# A Nanobody Against an Orf3-like Domain, Round by Round

The target is the plasmid pRiA4b Orf3-like domain-containing protein from Hyphomicrobiales, and the binder is a nanobody.

Target sequence: MFKASNAVQIHISLDEIEPEVWRRLVLPSDWNLEHLHLAIQAAFNWWNYHLHEFRIGGLRYGDVELLSDGDADDPRVFDFRGVRLRDFDQGAIFGYLYDFGDSWSHSIEVEEFLALDTAPKLGTCIDGARARPPEDVGGVPGYERFLEIMSDKADLKPSAGVVDISTLSGLTSMSRTRMSATL

Starting nanobody, numbered sequentially along the chain: QVQLVESGGGLVQAGGSLRLSCAASRRMFKYYDMAWFRQAPGKEREFVAKINHKGDSTTYGDSVKGRFTISRDNAEYLVYLQMDSLKPEDTAVYYCAAIHGVGDGWSEEFFEYWGQGTQVTVSS

Modelled complex:
């Protein structure tokens, strides 16, 4: 009897930020992109408060009910529940956009398919670096401004009215949480 | 924000050489395949060359194969187009473009980021 892979290791990097803000996850390979979205939200401690989509080969994948209100000229959105992690080739790279206003773009790489002794039921964050930027900080330009303010000791003050405080070295294990699915 | 900026265009004699550069504004460059396109006046935009995000796979349009070489420097966020044996037919605005590394399943409309273009003029 041939044993198929039951898990996938992925690397997720937040674009345009140096040093890199990233997570490495091990997920059930039969999870779809909706599950991946929730895993990314949990791994970065995003609030899941904004629209999101995947971009794969230039095509848009997402929640078609949430995204169906777009301009008539907008490209078609495909239902992301129809795409599973096992449907990708090893080494595939695709995009994940969270918050169309702040444009938090992530690059996702499918690193390796795994045949674990026990098929996982939950995702696990196994490695990572740095906390995500604050929610609603104004995207990368706003985050760069935020970092300048935080590094200027003469002008430093708490960012009242700027979104949540980020940790710069935090890692979040998803194996013990239900992937923020209970949001 | 990702922004692509071309440079190195200009006027050159037929048979000459020119090197175009494309600079990305952000480090995310390493996850993107990079390409050059060109558009001559009154013509459709034409694929010139593409290099994958690792820099180990290149593809060329038939009209430039053997004369042009695409390369990239991921540490400096630069892509180059070395153009040799230039012909008057190579006269065009040259555009740098980027797409997530998707291998060979691409078409022009899938490129996510575009530069403003740089003019190359080859005189006889």
């Amino acid at each position: 009897m041939f044993k198929a892979s039951n898990a996938v290791q992925i690397h997720i990097s937040l674009d345009e930020i140096e040093p890199e803000v990233w997570r490495r996850l091990v997920l059930p390979s039969d999870w779809n992109l909706e599950h991946l979205h929730l895993a990314i939200q949990a791994a970065f401690n995003w609030w899941n408060y904004h629209l999101h989509e995947f971009r794969i080969g230039g095509l848009r994948y997402g929640d078609v009910e949430l995204l169906s209100d777009g301009d008539a000229d907008d490209p078609r959105v495909f239902d992301f529940r129809g795409v599973r992690l096992r449907d990708f080739d090893q080494g595939a790279i695709f995009g994940y956009l969270y918050d169309f206003g702040d444009s938090w773009s992530h690059s996702i790489e499918v690193e390796e398919f795994l045949a674990l002794d026990t098929a996982p039921k939950l995702g696990t964050c196994i490695d990572g670096a740095r906390a995500r930027p604050p929610e609603d900080v104004g995207g990368v330009p706003g985050y760069e401004r935020f970092l300048e303010i935080m590094s200027d000791k003469a002008d430093l003050k708490p960012s009242a009215g700027v979104v949540d405080i980020s940790t710069l070295s935090g890692l979040t294990s998803m194996s013990r949480t239900r992937m923020s699915a209970t949001l | 924000q990702v922004q692509l900026v071309e440079s190195g265009g200009g006027l050159v004699q037929a048979g000459g050489s020119l090197r175009l550069s494309c600079a990305a504004s952000r480090r995310m460059f390493k996850y993107y395949d990079m390409a050059w396109f060109r558009q001559a006046p009154g013509k459709e935009r034409e694929f010139v060359a593409k290099i994958n995000h690792k820099g180990d796979s290149t593809t060329y349009g038939d009209s430039v194969k053997g004369r042009f070489t695409i390369s990239r420097d991921n540490a400096e966020y630069l892509v180059y187009l070395q153009m040799d044996s230039l012909k008057p037919e190579d006269t065009a605005v040259y555009y740098c473009a980027a797409i997530h590394g998707v291998g060979d399943g691409w078409s022009e409309e899938f490129f996510e980021y575009w530069g403003q273009g740089t003019q190359v003029t080859v005189s006889s």

All structures here are computed models, and whether each change helped or hurt binding is likewise a computed prediction that no experiment has checked.

## 1. Tyr32→Phe

The first swap was in CDR1 of the starting design, the first template. Tyr32 sat at the edge of the interface, lightly touching the target's Asp15, Ser105 and Ser107. Phenylalanine keeps the aromatic ring but drops the hydroxyl.

The predicted annotation for Tyr32→Phe was affinity-enhancing, so it became the new template. Phe32 still brushed Asp15 and Ser107, while the binder's Arg26 lost a hydrogen bond to the backbone of Glu16. The gain may mean that the ring matters here and the polar hydroxyl was not paying its way.

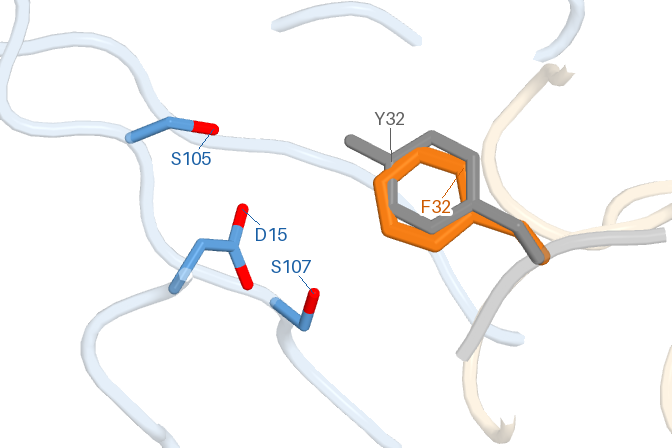
Tyr32→Phe in close-up, with the old side chain in gray, the new one in orange and the target's Asp15, Ser105 and Ser107 in blue. The close-ups each come from a single predicted structure, whose polar contacts are dashed; the text goes by what most predictions agree on, which may be fewer bonds.

## 2. Phe29→Leu and Phe110→Leu

This round paired two swaps from phenylalanine to the smaller, non-aromatic leucine. Phe29, in CDR1, had no steady contact with the target. Phe110, in CDR3, lay against the target's Gly57, Gly58 and Leu59.

The double variant's engagement with the target was predicted to intensify, and both swaps were carried forward. Leu29 still made no steady contact, and Leu110 now rested mainly on Gly58. That is less contact than before, so the contacts don't explain the gain, and the round can't say which swap produced it.

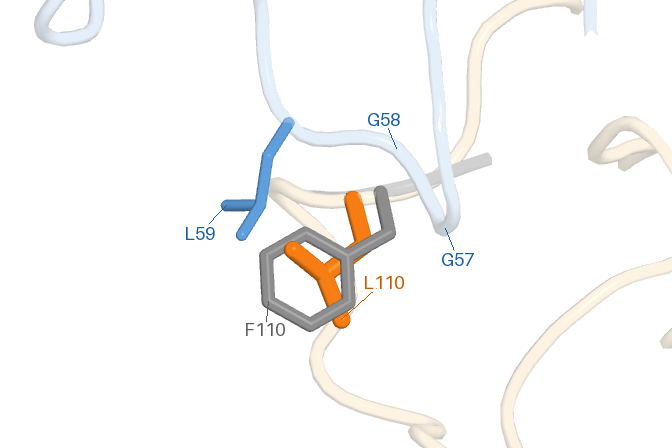
Phe110→Leu beside the target's Gly57, Gly58 and Leu59.

## 3. Val102→Asn

Val102 is in CDR3, where its greasy side chain sat against the target's Ile56 and Ile93. Asparagine is similar in size but polar.

With Val102→Asn in place, the binder was predicted to outperform the template, and it took over that role. Asn102 left the two isoleucines and settled against Ala92. Elsewhere, the binder's Arg27 formed a salt bridge with Glu18, Tyr77 a hydrogen bond with the same residue, and Leu110 reached Leu59. A hydrogen bond from Gln1 to Ser103 was lost. Asparagine's own contact looks modest, so the benefit may come from those shifts around it.

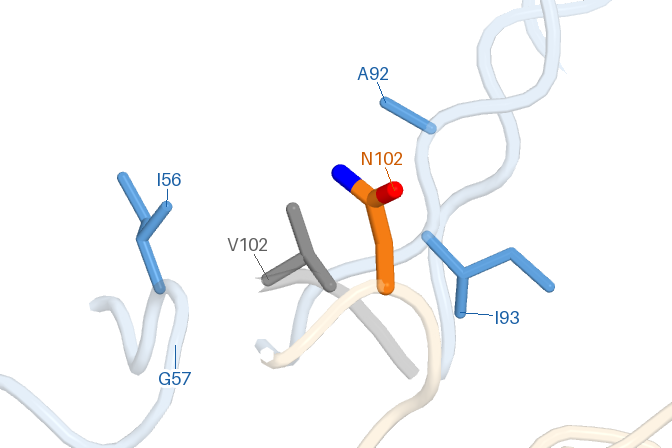
Val102→Asn near the target's Ile56, Gly57, Ala92 and Ile93.

## 4. Leu110→Ala

Position 110 came up again, this time alone. Leu110 was packed against the target's Gly58 and Leu59, and alanine cuts the side chain down to a single methyl group.

The predicted annotation for Leu110→Ala was affinity-reducing, so the template kept its leucine. Ala110 only grazed Gly57 and Gly58, and neighbouring Ile99 in the binder lost its hold on the same two glycines. The likely reason is size: alanine is too small to fill the space against this nonpolar patch.

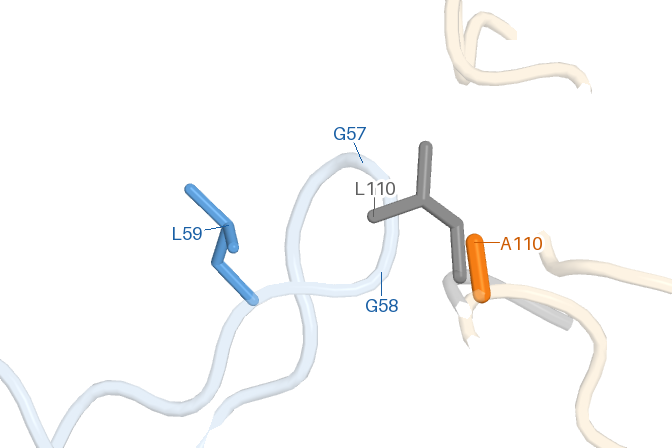
Leu110→Ala beside the target's Gly57, Gly58 and Leu59.

## 5. Phe32→Tyr

This swap restored the original CDR1 tyrosine in the current template, where Phe32 lay against the target's Asp15.

The variant's engagement with the target was predicted to fade, and Phe32 stayed. Tyr32 kept its packing on Asp15 and even added a hydrogen bond to it. As the design was still predicted to be weaker, that bond may not repay the cost of burying a polar hydroxyl, which agrees with the first round.

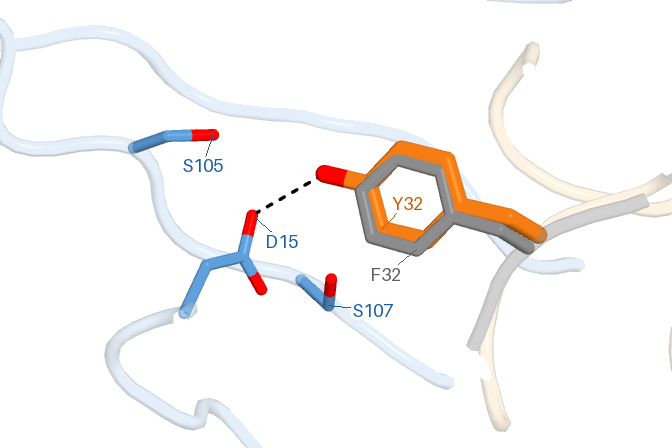
Phe32→Tyr near the target's Asp15, Ser105 and Ser107.

## 6. Ile99→Phe

Ile99, in CDR3, packed on the target's Gly57 and Gly58. Phenylalanine is also hydrophobic, but it is bulkier and flat.

With Ile99→Phe in place, the binder was predicted to underperform the template by a wide margin, and the swap was dropped. Phe99 had no steady contact with the target. Leu110 in the binder moved off Gly58 and Leu59 onto Gly57, and a new salt bridge from Lys30 to Glu20 did not make up the difference. The larger ring probably doesn't fit where isoleucine did.

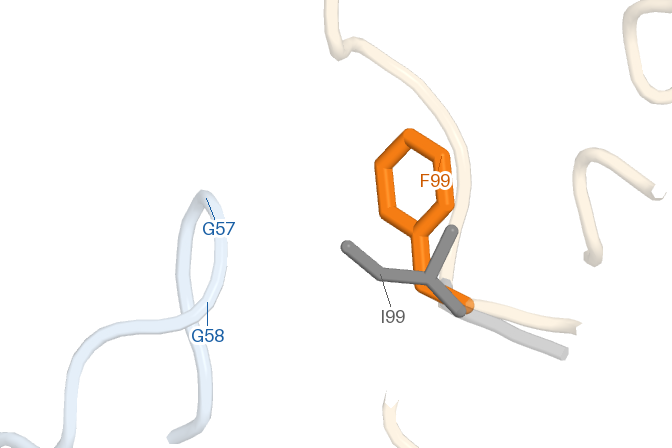
Ile99→Phe beside the target's Gly57 and Gly58.

## 7. Trp106→Val

Trp106 is a large aromatic residue in CDR3, yet it made no steady contact with the target. Valine is much smaller.

The predicted annotation for Trp106→Val was affinity-neutral, and the template was left as it was. Val106 made no steady contact either, though the hydrogen bond from the binder's Tyr77 to Glu18 disappeared. A side chain that doesn't reach the target has little direct binding to lose.

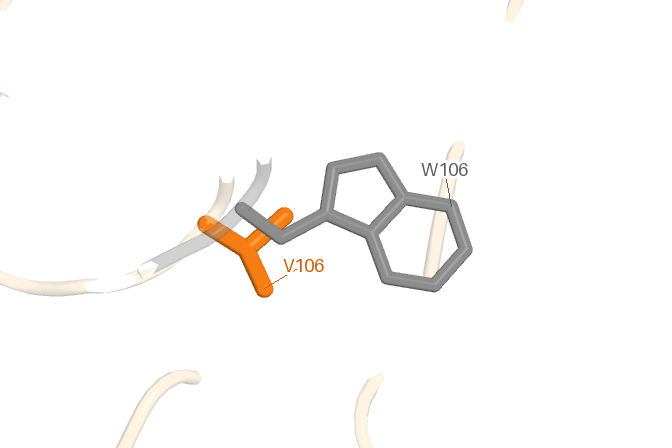
Trp106→Val, with no target residue close enough to be drawn.

## 8. Phe32→Tyr and Asn102→Asp

Here the tyrosine at position 32 returned alongside a new CDR3 swap, Asn102→Asp, which adds a negative charge. In the template, Phe32 packed on the target's Asp15 and Asn102 on Ala92.

The double variant's engagement with the target was predicted to fade, and neither swap was kept. Tyr32 hydrogen-bonded to Asp15, and Asp102 to the backbone of Ile93. The binder's Arg26 traded a salt bridge with Glu144 for one with Glu18, Arg27 gained a bond to the backbone of Ile17, and Tyr77 lost its bond to Glu18. Since Phe32→Tyr alone had already been predicted to weaken binding, the effect of Asp102 remains unknown.

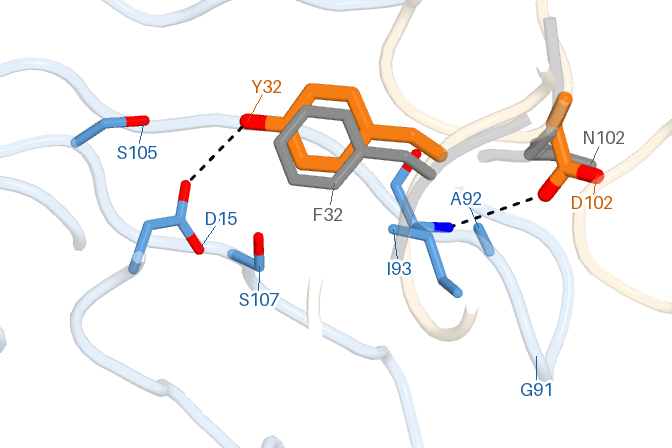
Asn102→Asp and Phe32→Tyr near the target's Asp15, Gly91, Ala92, Ile93, Ser105 and Ser107.

## 9. Tyr31→Ser

Tyr31, in CDR1, packed its ring on the target's Ser13, Ile93 and Ser107 and hydrogen-bonded to Glu20. Serine keeps a hydroxyl but has no ring.

With Tyr31→Ser in place, the binder was predicted to underperform the template, so the tyrosine remained. Ser31 managed only a hydrogen bond to Ser107. The small side chain probably can't replace the broad surface of the ring.

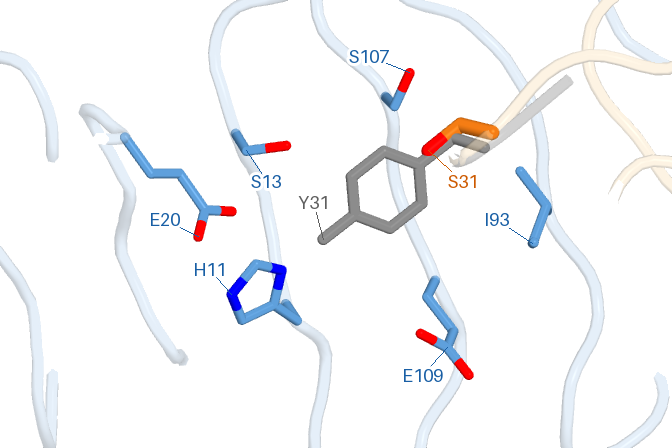
Tyr31→Ser near the target's His11, Ser13, Glu20, Ile93, Ser107 and Glu109.

## 10. Tyr31→Lys

The same tyrosine was next swapped for lysine, which is long and positively charged. With the target's Glu20 and Glu109 nearby, a positive charge could look promising.

The predicted annotation for Tyr31→Lys was strongly affinity-reducing, and the template stood. Lys31 packed only on Ser107 and formed no salt bridge. The binder's Arg27 and Tyr77 also lost their links to Glu18. As with serine, the missing aromatic ring is the likeliest problem, and charge did not make up for it.

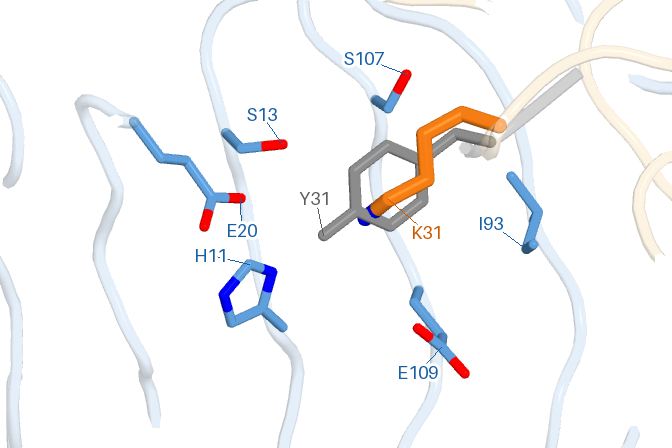
Tyr31→Lys near the target's His11, Ser13, Glu20, Ile93, Ser107 and Glu109.

## 11. His100→Leu

His100, in CDR3, was among the busiest residues in the interface. It hydrogen-bonded to the target's Asp15, Ser107 and the backbone of His106, and packed on Phe94, Gly95 and Ser107. Leucine is hydrophobic and its side chain can't form hydrogen bonds.

The variant's engagement with the target was predicted to fade severely, and His100 was retained. The model could not place Leu100 reliably, so its contacts can't be read. Losing the side chain's hydrogen bonds is the probable cause.

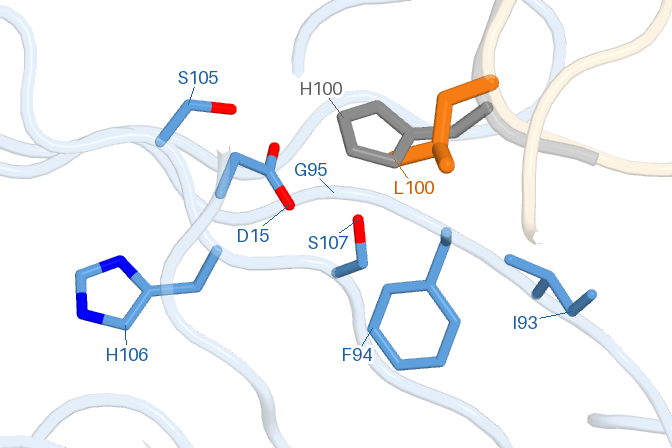
His100→Leu near the target's Asp15, Ile93, Phe94, Gly95, Ser105, His106 and Ser107.

## 12. Arg27→Thr

Arg27, in CDR1, held a salt bridge with the target's Glu18. Threonine is shorter and uncharged, but still polar.

With Arg27→Thr in place, the binder was predicted to match the template, which therefore didn't change. Thr27 hydrogen-bonded to the backbone of Glu16, while the binder's Arg26 lost its salt bridge with Glu144 and Tyr77 its bond to Glu18. The new polar contact may partly offset the lost charge.

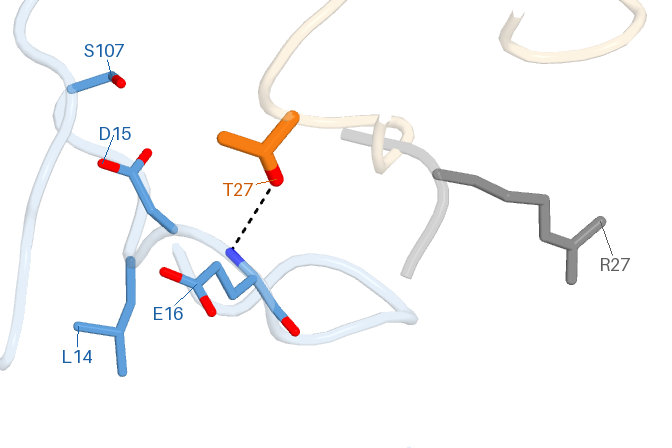
Arg27→Thr near the target's Leu14, Asp15, Glu16 and Ser107, with the old binder laid onto the new pose.

## 13. Asp33→Gly and Gly103→Ser

This round removed a charged side chain in CDR1, at Asp33, and added a small polar one in CDR3, at Gly103. Asp33 had no steady contact with the target, and Gly103 only skimmed Gly57.

The predicted annotation for the pair was affinity-enhancing, and both swaps entered the template. Gly33 made no steady contact, and Ser103 touched Gly57 as lightly as before. The binder's Arg27 gained a hydrogen bond to the backbone of Ile17, but Arg26, Tyr77 and Asn102 each lost a contact. The contacts don't account for the gain, nor can it be assigned to either swap.

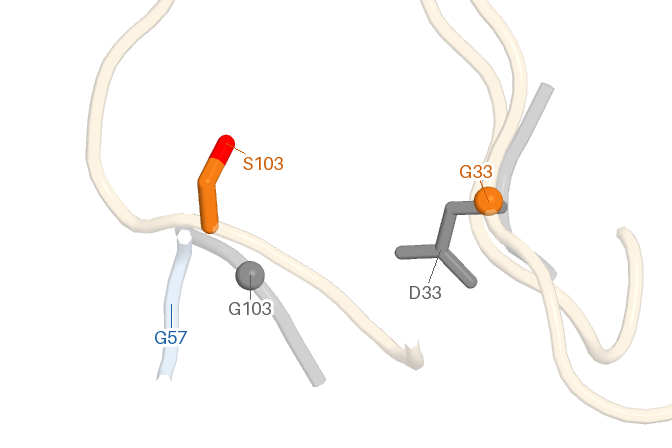
Gly103→Ser and Asp33→Gly, with the target's Gly57.

## 14. Met28→Arg

Met28, in CDR1, barely reached the target's Glu16. Arginine brings length and a positive charge to an acidic neighbourhood.

The variant's engagement with the target was predicted to remain steady, so Met28 was left in place. Arg28 did form a salt bridge with Glu18, and the binder's Arg26 regained one with Glu144. Meanwhile Arg27 lost its bond to the backbone of Ile17 and its packing on Glu20. The new charge contacts may simply have been offset by those losses.

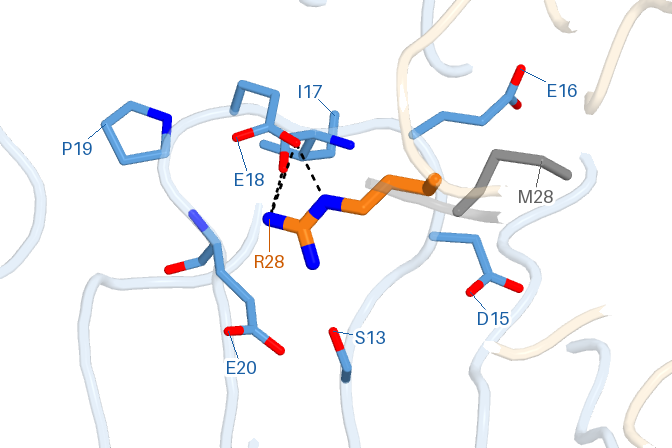
Met28→Arg near the target's Ser13, Asp15, Glu16, Ile17, Glu18, Pro19 and Glu20.

## 15. Arg26→Lys and Gly101→Met

The last round combined a like-for-like charge swap in CDR1 with a much larger side chain in CDR3. Arg26 packed on the target's Glu18, and Gly101 barely met Ile93.

With both swaps in place, the binder was predicted to fall far short of the template, and neither was adopted. Yet both positions gained contacts: Lys26 with Glu16, Glu18 and Glu144, and Met101 with Ala92 and Ile93. The binder's Phe32 lost its packing on Asp15, and His100 its bonds to Asp15 and the backbone of His106. Disturbing those two residues may explain the drop, but the round can't say which swap was responsible.

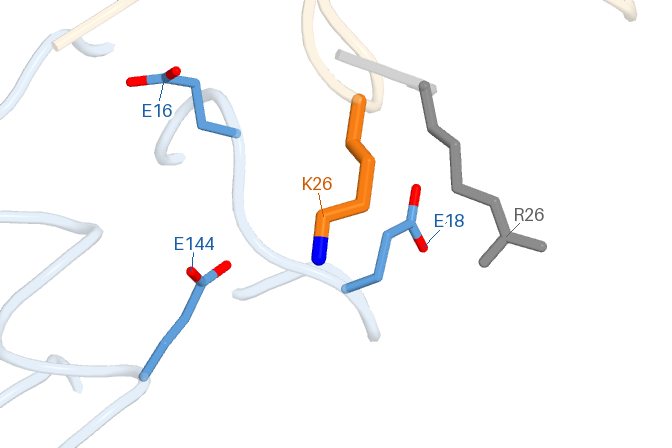
Arg26→Lys near the target's Glu16, Glu18 and Glu144.

## The final design

The best design overall is the template from round 13. It carries Phe29→Leu, Tyr32→Phe, Asp33→Gly, Val102→Asn, Gly103→Ser and Phe110→Leu, and is predicted to bind far better than the starting nanobody.

Final nanobody: QVQLVESGGGLVQAGGSLRLSCAASRRMLKYFGMAWFRQAPGKEREFVAKINHKGDSTTYGDSVKGRFTISRDNAEYLVYLQMDSLKPEDTAVYYCAAIHGNSDGWSEELFEYWGQGTQVTVSS

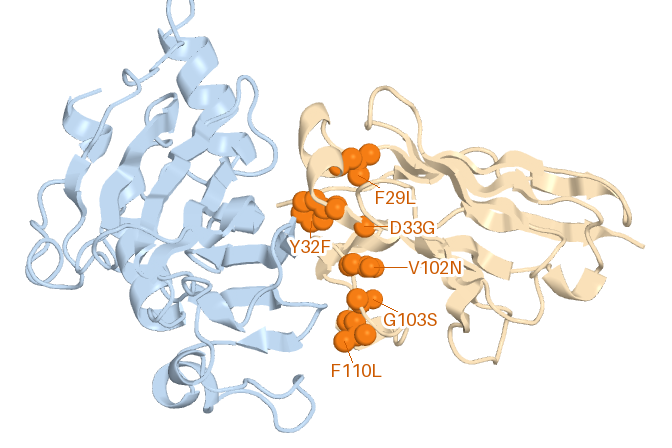
The whole final complex, with the target in pale blue, the binder in pale orange and the side chains that differ from the start as orange spheres.

## What this target wants from a binder

The predictions favor a core of two residues. Position 31 wants tyrosine, whose ring covers Ser13, Ile93 and Ser107 while it hydrogen-bonds to Glu20; neither serine nor lysine could stand in. Position 100 wants histidine, which combines packing with hydrogen bonds, and leucine there was predicted to be very costly.

Around Gly57, Gly58 and Leu59, they favor mid-sized hydrophobic side chains: isoleucine rather than phenylalanine at 99, and leucine rather than alanine at 110. Leucine also replaced phenylalanine at 110, but only alongside another swap, so that preference is less certain.

At position 32, phenylalanine beat tyrosine in both direct comparisons, despite tyrosine's extra hydrogen bond in one of them. At 102, asparagine was favored over valine, while aspartate was never tested alone.

The acidic stretch of Glu16, Glu18 and Glu20 accepts positive charge, but more of it is not predicted to help: Arg27→Thr and Met28→Arg were both neutral. Trp106 also looks replaceable.

The main things to avoid are losing the ring at 31, losing the hydrogen bonds at 100 and putting excess bulk at 99. Changing Arg26 and Gly101 together also looks unwise, though which of the two matters is unresolved.